Q: A lone tyrosine sits near one end of a long, glutamine-rich helical site on the target, protein FAM136A from Oomycota.

The target sequence is MADTQLQDAVAKMVDLLDRNFLRALQRDGYLCAAKVFENKNWSSEQLTAAVERCQRPTQQLNHFMQQEMQNFQNRVQRCAQDCQDKAQDSLPSSGNPSEAQIARAQKDMEKCVSRCVDTHVGLLPNISARIEQAVTQIKEQSQ

The starting design, a 65-residue minibinder, is MSSFFKKIKLIFKLAKAFFGLHEATNNLVGAAGDPEKAEKALEAVEEYEKEIRELREALEKEDKE

Folding the sequences together gives this model.
């Protein structure tokens, strides 16, 4: 339920980032590389270095997106772990919890995790906006 | 709860592997005229493609439960 919601949201964001930003920078890099090969007097080493520079913006965006995904994953997992810890803390440390106590703790945990997912899925537009800003900065720096 | 954390790991591994494949493909283009770099980049592409297939299979397995 909550895991399926998160899966769908992450997949949609990855597809959107690919379509709106990655492919565009990739295209610019290939056009840049094609122009580099017009320099007929350059050495093989000079051509290779110039092609690498053409691909730098795409590499920078890719690294930024991977870092954002790792940070987002860490936040979701930390939130869900806190939910699990709180549910465990609600049970008596000595003696046997009743079936009602166990069921109540489980239900509370599931509601807590659902809120974690809702909250973090709600942050995905903010993450996308940060990535758009990064694209703008990368393009400005590539001059 | 264990199943939730397991599925979350797979979701994000798949997203990161997709970006890794894109990076490896770029490195292959950037390896023009350098056979050693081209070989390493091709190996990375093949590794990411395998990882993506395996992660998709693992996610399908979790959805059946």
């Amino acid at each position: 339920m909550a895991d399926t919601q998160l899966q769908d949201a992450v997949a949609k964001m990855v597809d959107l980032l690919d379509r709106n930003f990655l492919r565009a920078l990739q295209r610019d890099g290939y056009l840049c590389a094609a122009k580099v090969f017009e320099n007929k007097n350059w050495s093989s080493e000079q051509l290779t270095a110039a092609v690498e520079r053409c691909q730098r913006p795409t590499q920078q965006l890719n690294h930024f997106m991977q870092q954002e995904m790792q940070n987002f994953q860490n936040r979701v997992q930390r939130c869900a772990q806190d939910c699990q810890d709180k549910a465990q803390d609600s049970l008596p440390s000595s003696g046997n919890p009743s079936e009602a106590q166990i069921a109540r703790a489980q239900k509370d945990m599931e509601k807590c995790v659902s809120r974690c997912v809702d909250t973090h899925v709600g942050l995905l537009p903010n993450i996308s906006a940060r990535i758009e800003q990064a694209v703008t900065q990368i393009k400005e720096q590539s001059q | 709860m264990s199943s939730f954390f397991k599925k979350i790991k797979l979701i994000f591994k798949l997203a990161k592997a997709f970006f890794g494949l894109h990076e490896a493909t770029n490195n292959l283009v950037g390896a023009a005229g350098d056979p050693e770099k081209a070989e390493k980049a091709l190996e990375a592409v093949e590794e990411y493609e395998k990882e993506i297939r395996e992660l998709r299979e693992a996610l399908e397995k979790e959805d059946k439960e």

How do the two fit together?

A: All structures and outcomes here come from a prediction model, and real binding may differ. The binder lays its first helix along the site, from M1 near the target's V113 to V29 against that tyrosine, Y30. Each step makes substitutions in the binder and is compared with the current lead, initially the starting design.

Q: If we introduce F12→Y + E23→G + V29→I + L59→A, should we expect the binder to improve?

A: No, expect a large decline. The complex cannot be modelled reliably, so the new contacts are unknown. In the lead, binder F12 rests against the target's V10, F72 and Q73, where an added hydroxyl may fit poorly. Glycine at 23 also gives up a hydrogen bond to target H63 and could loosen the helix.

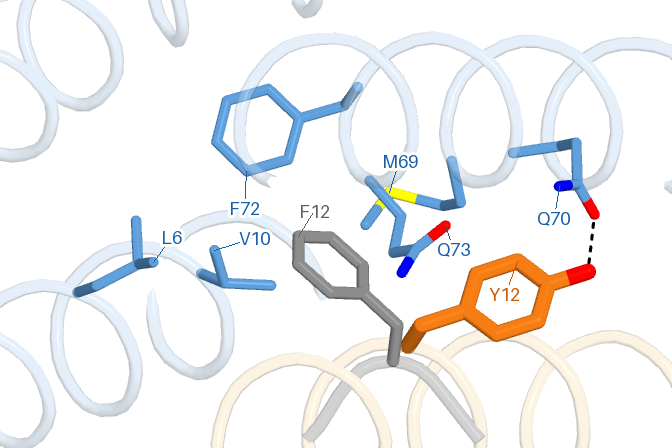
F12→Y near target V10, F72 and Q73, with the old side chain gray, the new one orange and target residues blue. Throughout, dashed lines are the polar contacts of just the one model drawn; the text follows the consensus of the predictions, so the two can differ.

Q: What is the predicted binding outcome of M1→Y + F12→N?

A: Severely impaired binding, with no dependable placement of the binder. Its M1 normally lies against target Q84, M109 and V113, which may suit a flexible chain better than a rigid ring. Asparagine at 12 removes a broad nonpolar surface, another plausible cause.

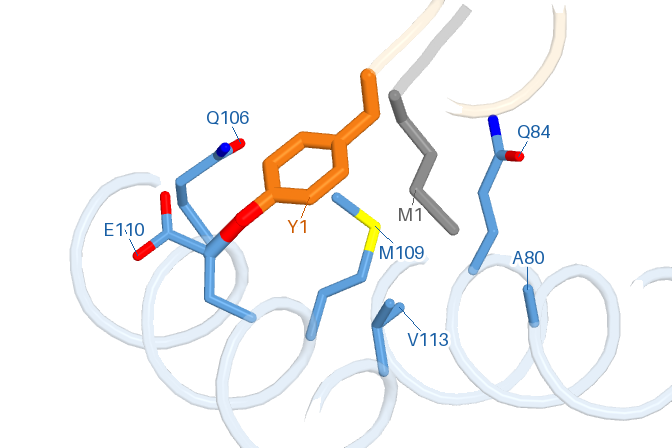
M1→Y beside target Q84, M109 and V113.

Q: How would binding shift if the binder took on F5→E + A15→P + H22→G + G30→F?

A: It would likely weaken sharply, and the binding mode becomes uncertain. The binder loses the F5 ring that meets target A80 and Q81, and the H22 ring that meets target L22 and Q26. Proline probably also disrupts the interface helix. The effect of phenylalanine at 30 cannot be separated from these.

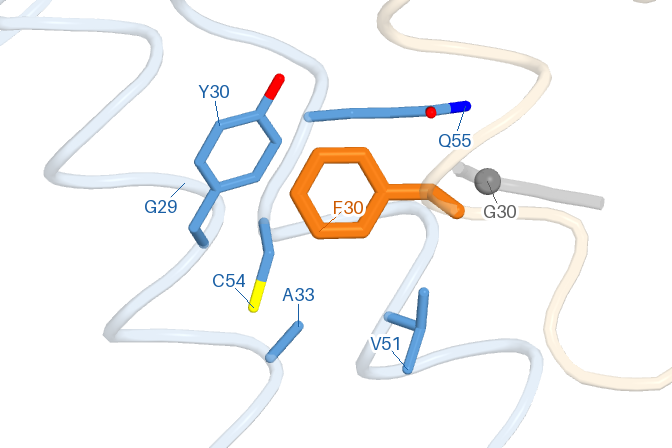
G30→F among target Y30, A33, V51 and Q55.

Q: What does the I11→F + K16→L variant mean for binding?

A: Reduced binding is predicted. Binder F11 touches target Q7 and V10 just as isoleucine does, so the larger ring finds no new partner. Leucine at 16 leans on target Q66 but cannot make lysine's hydrogen bonds to Q70 and Q73. That loss may matter, as may the loss of the bond between binder K7 and target Q7.

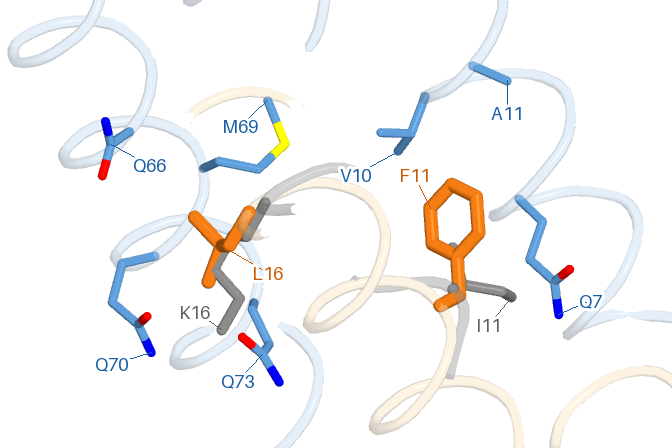
K16→L and I11→F, with target Q7, V10, Q66, Q70 and Q73.

Q: Should we expect an improvement from M1→V + E23→N + V29→L + G30→V?

A: No, expect a decline. Binder L29 adds contact with target V51 and Q55, and V30 reaches target E52 and Q55. However, the short valine at 1 loses target M109 and V113, and asparagine at 23 loses the bond to target H63. These losses may outweigh the gains.

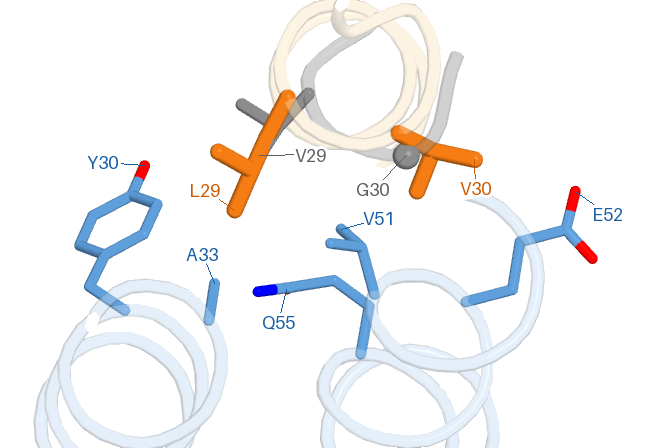
V29→L and G30→V near target Y30, V51, E52 and Q55.

Q: How would you characterise the outcome of F12→L + H22→E?

A: Predicted binding is badly impaired, and no trustworthy complex emerges. Leucine stays nonpolar but may not fill the space beside target V10 and F72. Glutamate puts a charge where the binder's histidine meets target L22. Either could be responsible.

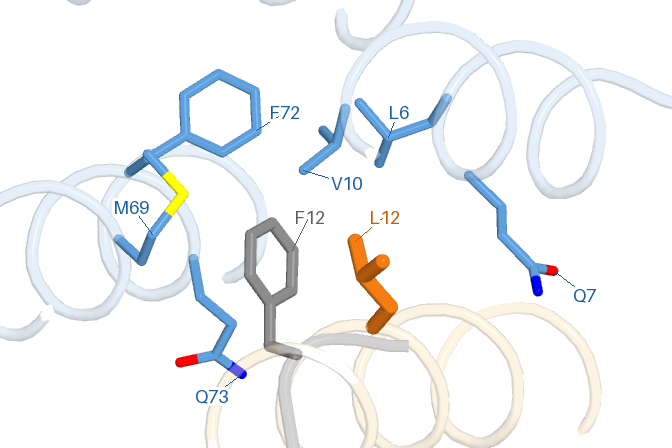
F12→L facing target V10, F72 and Q73.

Q: Which way would binding move with L28→Y + G30→M?

A: It would probably strengthen, and this becomes the current lead. Binder G30 only grazes the target, whereas methionine settles against target Y30, A33, V51 and Q55. Binder N27 gains a hydrogen bond to target Q55, while A32 loses its backbone bond to target T48. Position 28 has no consistent contact before or after, so a flexible side chain filling a mostly nonpolar patch is the likelier explanation, though it is not isolated.

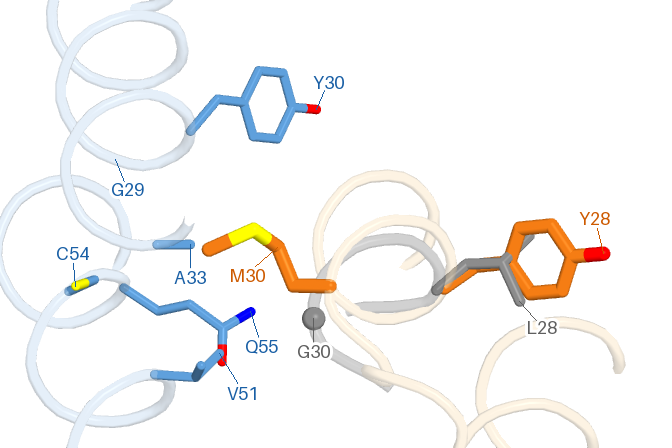
G30→M and L28→Y, with the old binder laid onto the new pose near target Y30, A33, V51 and Q55.

Q: In short, what follows from S3→R + I8→V + N27→D + D63→N?

A: Enhanced binding is predicted, so all four carry forward into the current lead. Binder N63 hydrogen-bonds to target Q7, which aspartate only brushes, while binder K7 releases that partner. Binder V8 keeps target Q77 but loses L6; binder I11 picks up L6, and F5 gains Q77. Binder D27 drops the bond to target Q55, and R3 makes no lasting contact. With so many exchanges, no single substitution earns the credit.

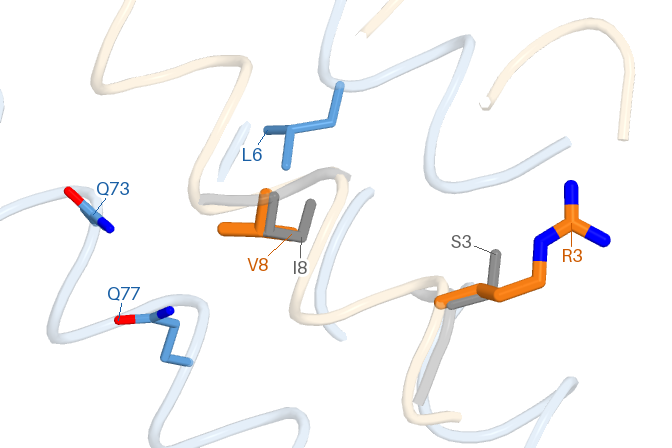
I8→V and S3→R, with target L6, Q73 and Q77.

Q: If we introduce F4→Y + K9→N + G20→A + D27→E, is the binder expected to improve?

A: No, expect a steep decline. Tyrosine at 4 keeps target D3, A80 and V113 but loses V117, and binder F5 and I11 lose their new contacts. The other substituted positions remain marginal to the interface. A hydroxyl may be unwelcome among the target's valines, although that is an inference.

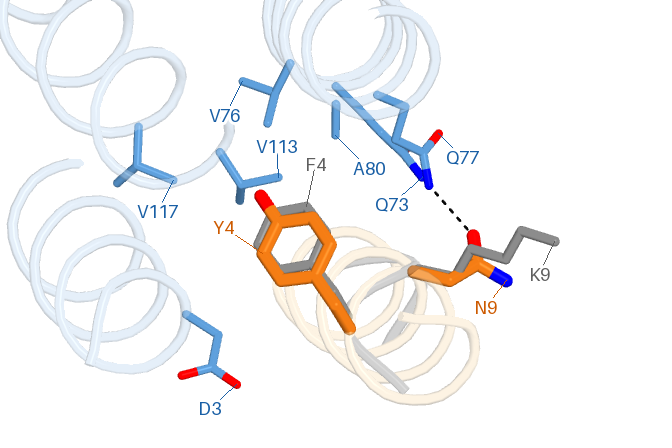
F4→Y and K9→N, with target D3, Q77, A80, V113 and V117.

Q: What binding outcome is predicted for K9→E + I11→N + E23→A + N26→M?

A: Impaired binding. Methionine at 26 turns a glancing contact into a broad one with target Q26, G29, Y30, Q55 and T58, and positions 9 and 23 stay peripheral. But asparagine at 11 keeps only target Q7, abandoning L6 and V10. Losing that nonpolar fit plausibly costs more than the methionine adds.

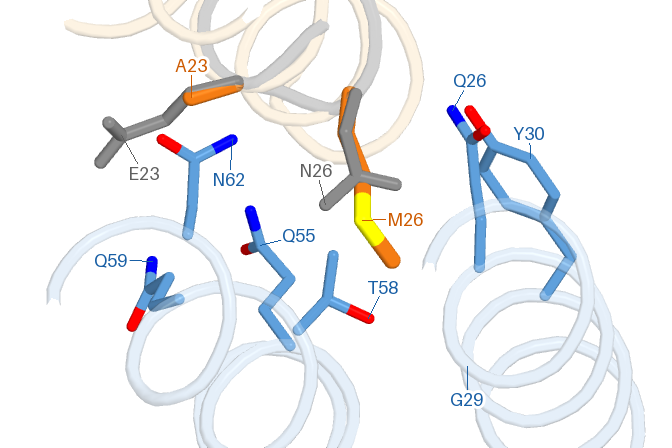
N26→M and E23→A near target Q26, Y30, Q55 and N62.

Q: How would binding respond to F5→N + N63→Y?

A: It would likely weaken greatly. Binder Y63 keeps the hydrogen bond to target Q7, rests against it and also bonds to the backbone of target D3. Binder N5, however, scarcely reaches target Q77, where phenylalanine covers Q77, A80 and Q81. The missing ring is the more probable cause.

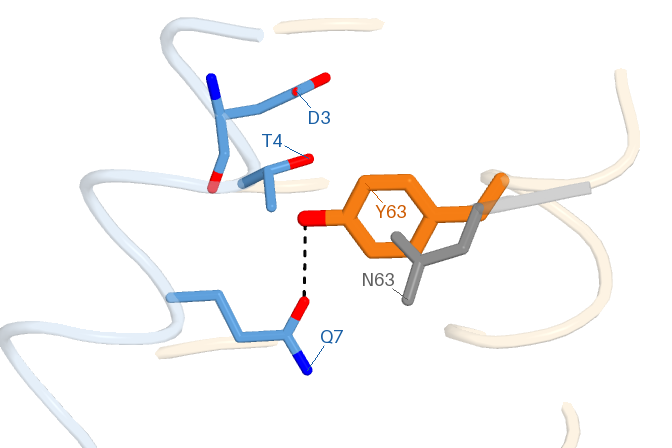
N63→Y beside target D3, T4 and Q7.

Q: What is the binding consequence of F4→R + K7→L + F19→M + L59→Y?

A: Greatly reduced binding is expected, and the model cannot settle on an arrangement. Arginine brings charge to the patch around target V113 and V117, and leucine cannot keep binder K7's salt bridge with target D3. Methionine replaces the ring lying against target V14, M65, Q66 and M69. Any of these could contribute.

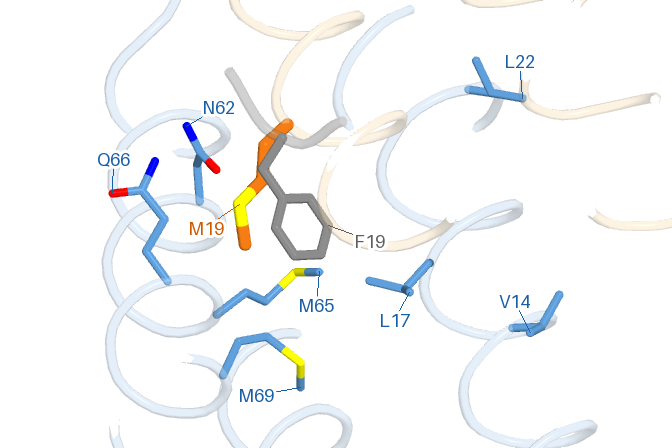
F19→M among target V14, M65, Q66 and M69.

Q: Should we expect F4→V + F18→L to improve the binder?

A: No, expect a large decline, with the binder's position left unresolved. Both substitutions stay nonpolar but shrink. Valine may be too short to span target A80, V113 and V117, while leucine replaces a ring touching target V14 and D18.

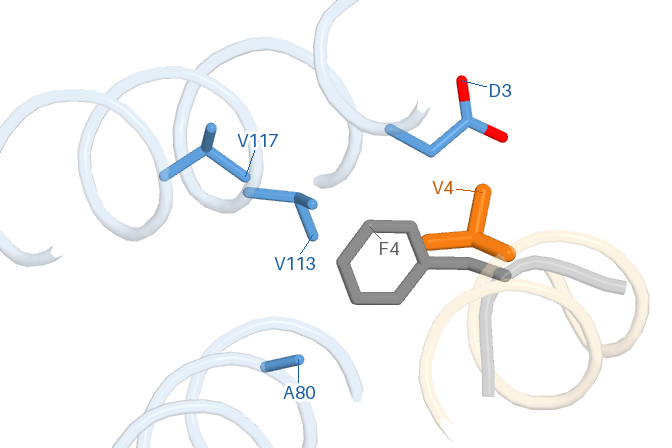
F4→V facing target D3, A80, V113 and V117.

Q: How would you describe the outcome of F18→I + H22→N?

A: Predicted binding is essentially unchanged, and the lead stays. Binder I18 keeps target V14 but loses D18, while binder N22 keeps target L22 but loses the hydrogen bond to Q26. Neither ring seems essential, which suggests that position 4 is the larger problem in the previous step.

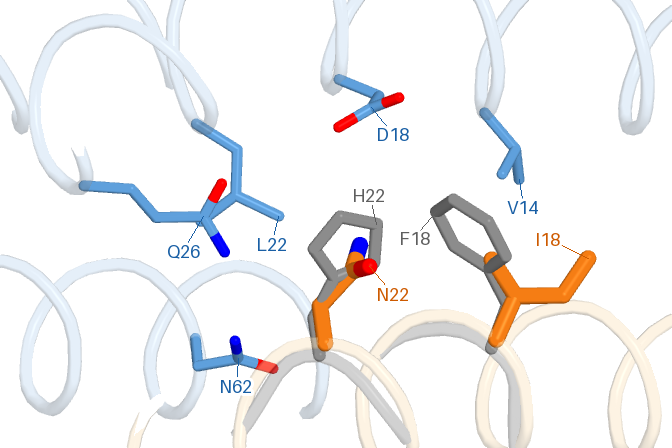
H22→N and F18→I near target V14, D18, L22 and Q26.

Q: How would binding shift with F4→Y + K16→D + N26→S + M30→L?

A: It would likely weaken sharply. Binder D16 loses the bonds to target Q70 and Q73, and L30 loses target A33, although S26 gains a bond to target Q55. This time binder Y4 retains all of phenylalanine's partners, so losing target V117 cannot be a general explanation for the tyrosine variants. The shorter side chains at 16 and 30 may share responsibility.

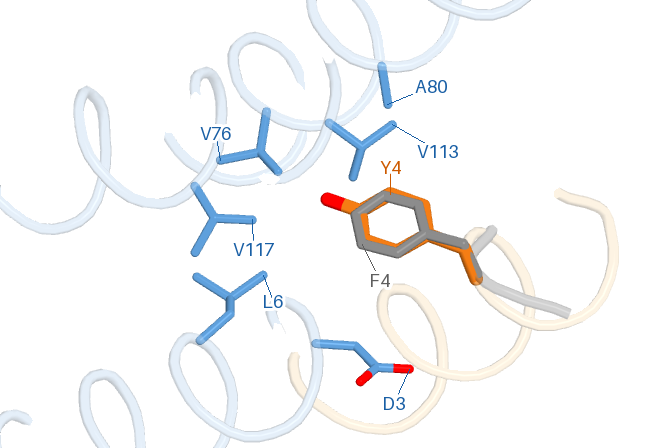
F4→Y with target D3, A80, V113 and V117.

Q: What does F18→I + L59→I mean for binding?

A: Roughly unaltered binding is predicted, so neither is kept. Binder I18 again holds target V14 without D18, and position 59 only skims target Q7 with either side chain. The nonpolar contact with V14 appears sufficient at 18.

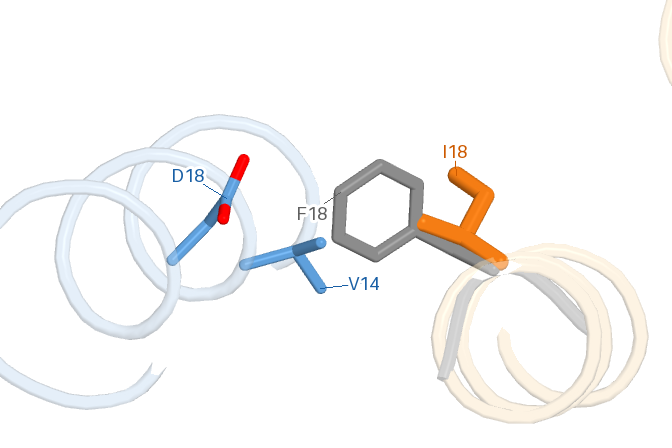
F18→I beside target V14 and D18.

Q: Which design comes out best overall?

A: The lead from the eighth step, carrying S3→R + I8→V + N27→D + L28→Y + G30→M + D63→N. It is predicted to bind better than the start, with a confidently modelled interface.

Its sequence is MSRFFKKVKLIFKLAKAFFGLHEATNDYVMAAGDPEKAEKALEAVEEYEKEIRELREALEKENKE

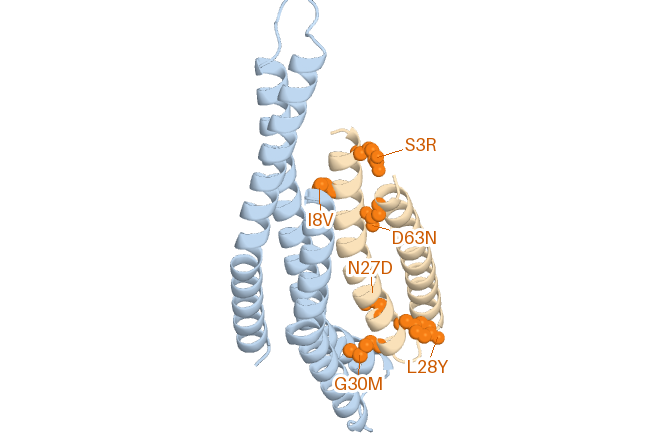
The final complex, with the target pale blue, the binder pale orange and side chains that differ from the start as orange spheres.

Q: What does this target want from a binder?

A: The predictions favor an unbroken helix with a long nonpolar face. Phenylalanine suits binder position 4 against target V113 and V117, 5 against A80 and Q81, 12 against V10 and F72, and 19 against V14, M65 and M69. Isoleucine at 11 covers target L6 and V10, and methionines at 1 and 30 reach the patches around target M109 and Y30. Along the edges, the favored design pairs binder K7 with target D3, K16 with Q70 and Q73, and N63 with Q7. Binder position 18 tolerates isoleucine, and 22 asparagine.

Most of this is inferred from combined substitutions, but the predictions argue against shrinking those four phenylalanines or making them polar, even with a single hydroxyl. They also disfavor shortening binder M1 or K16, making position 11 polar, and adding proline or glycine within the helix. Extra contacts elsewhere do not appear to repay such losses.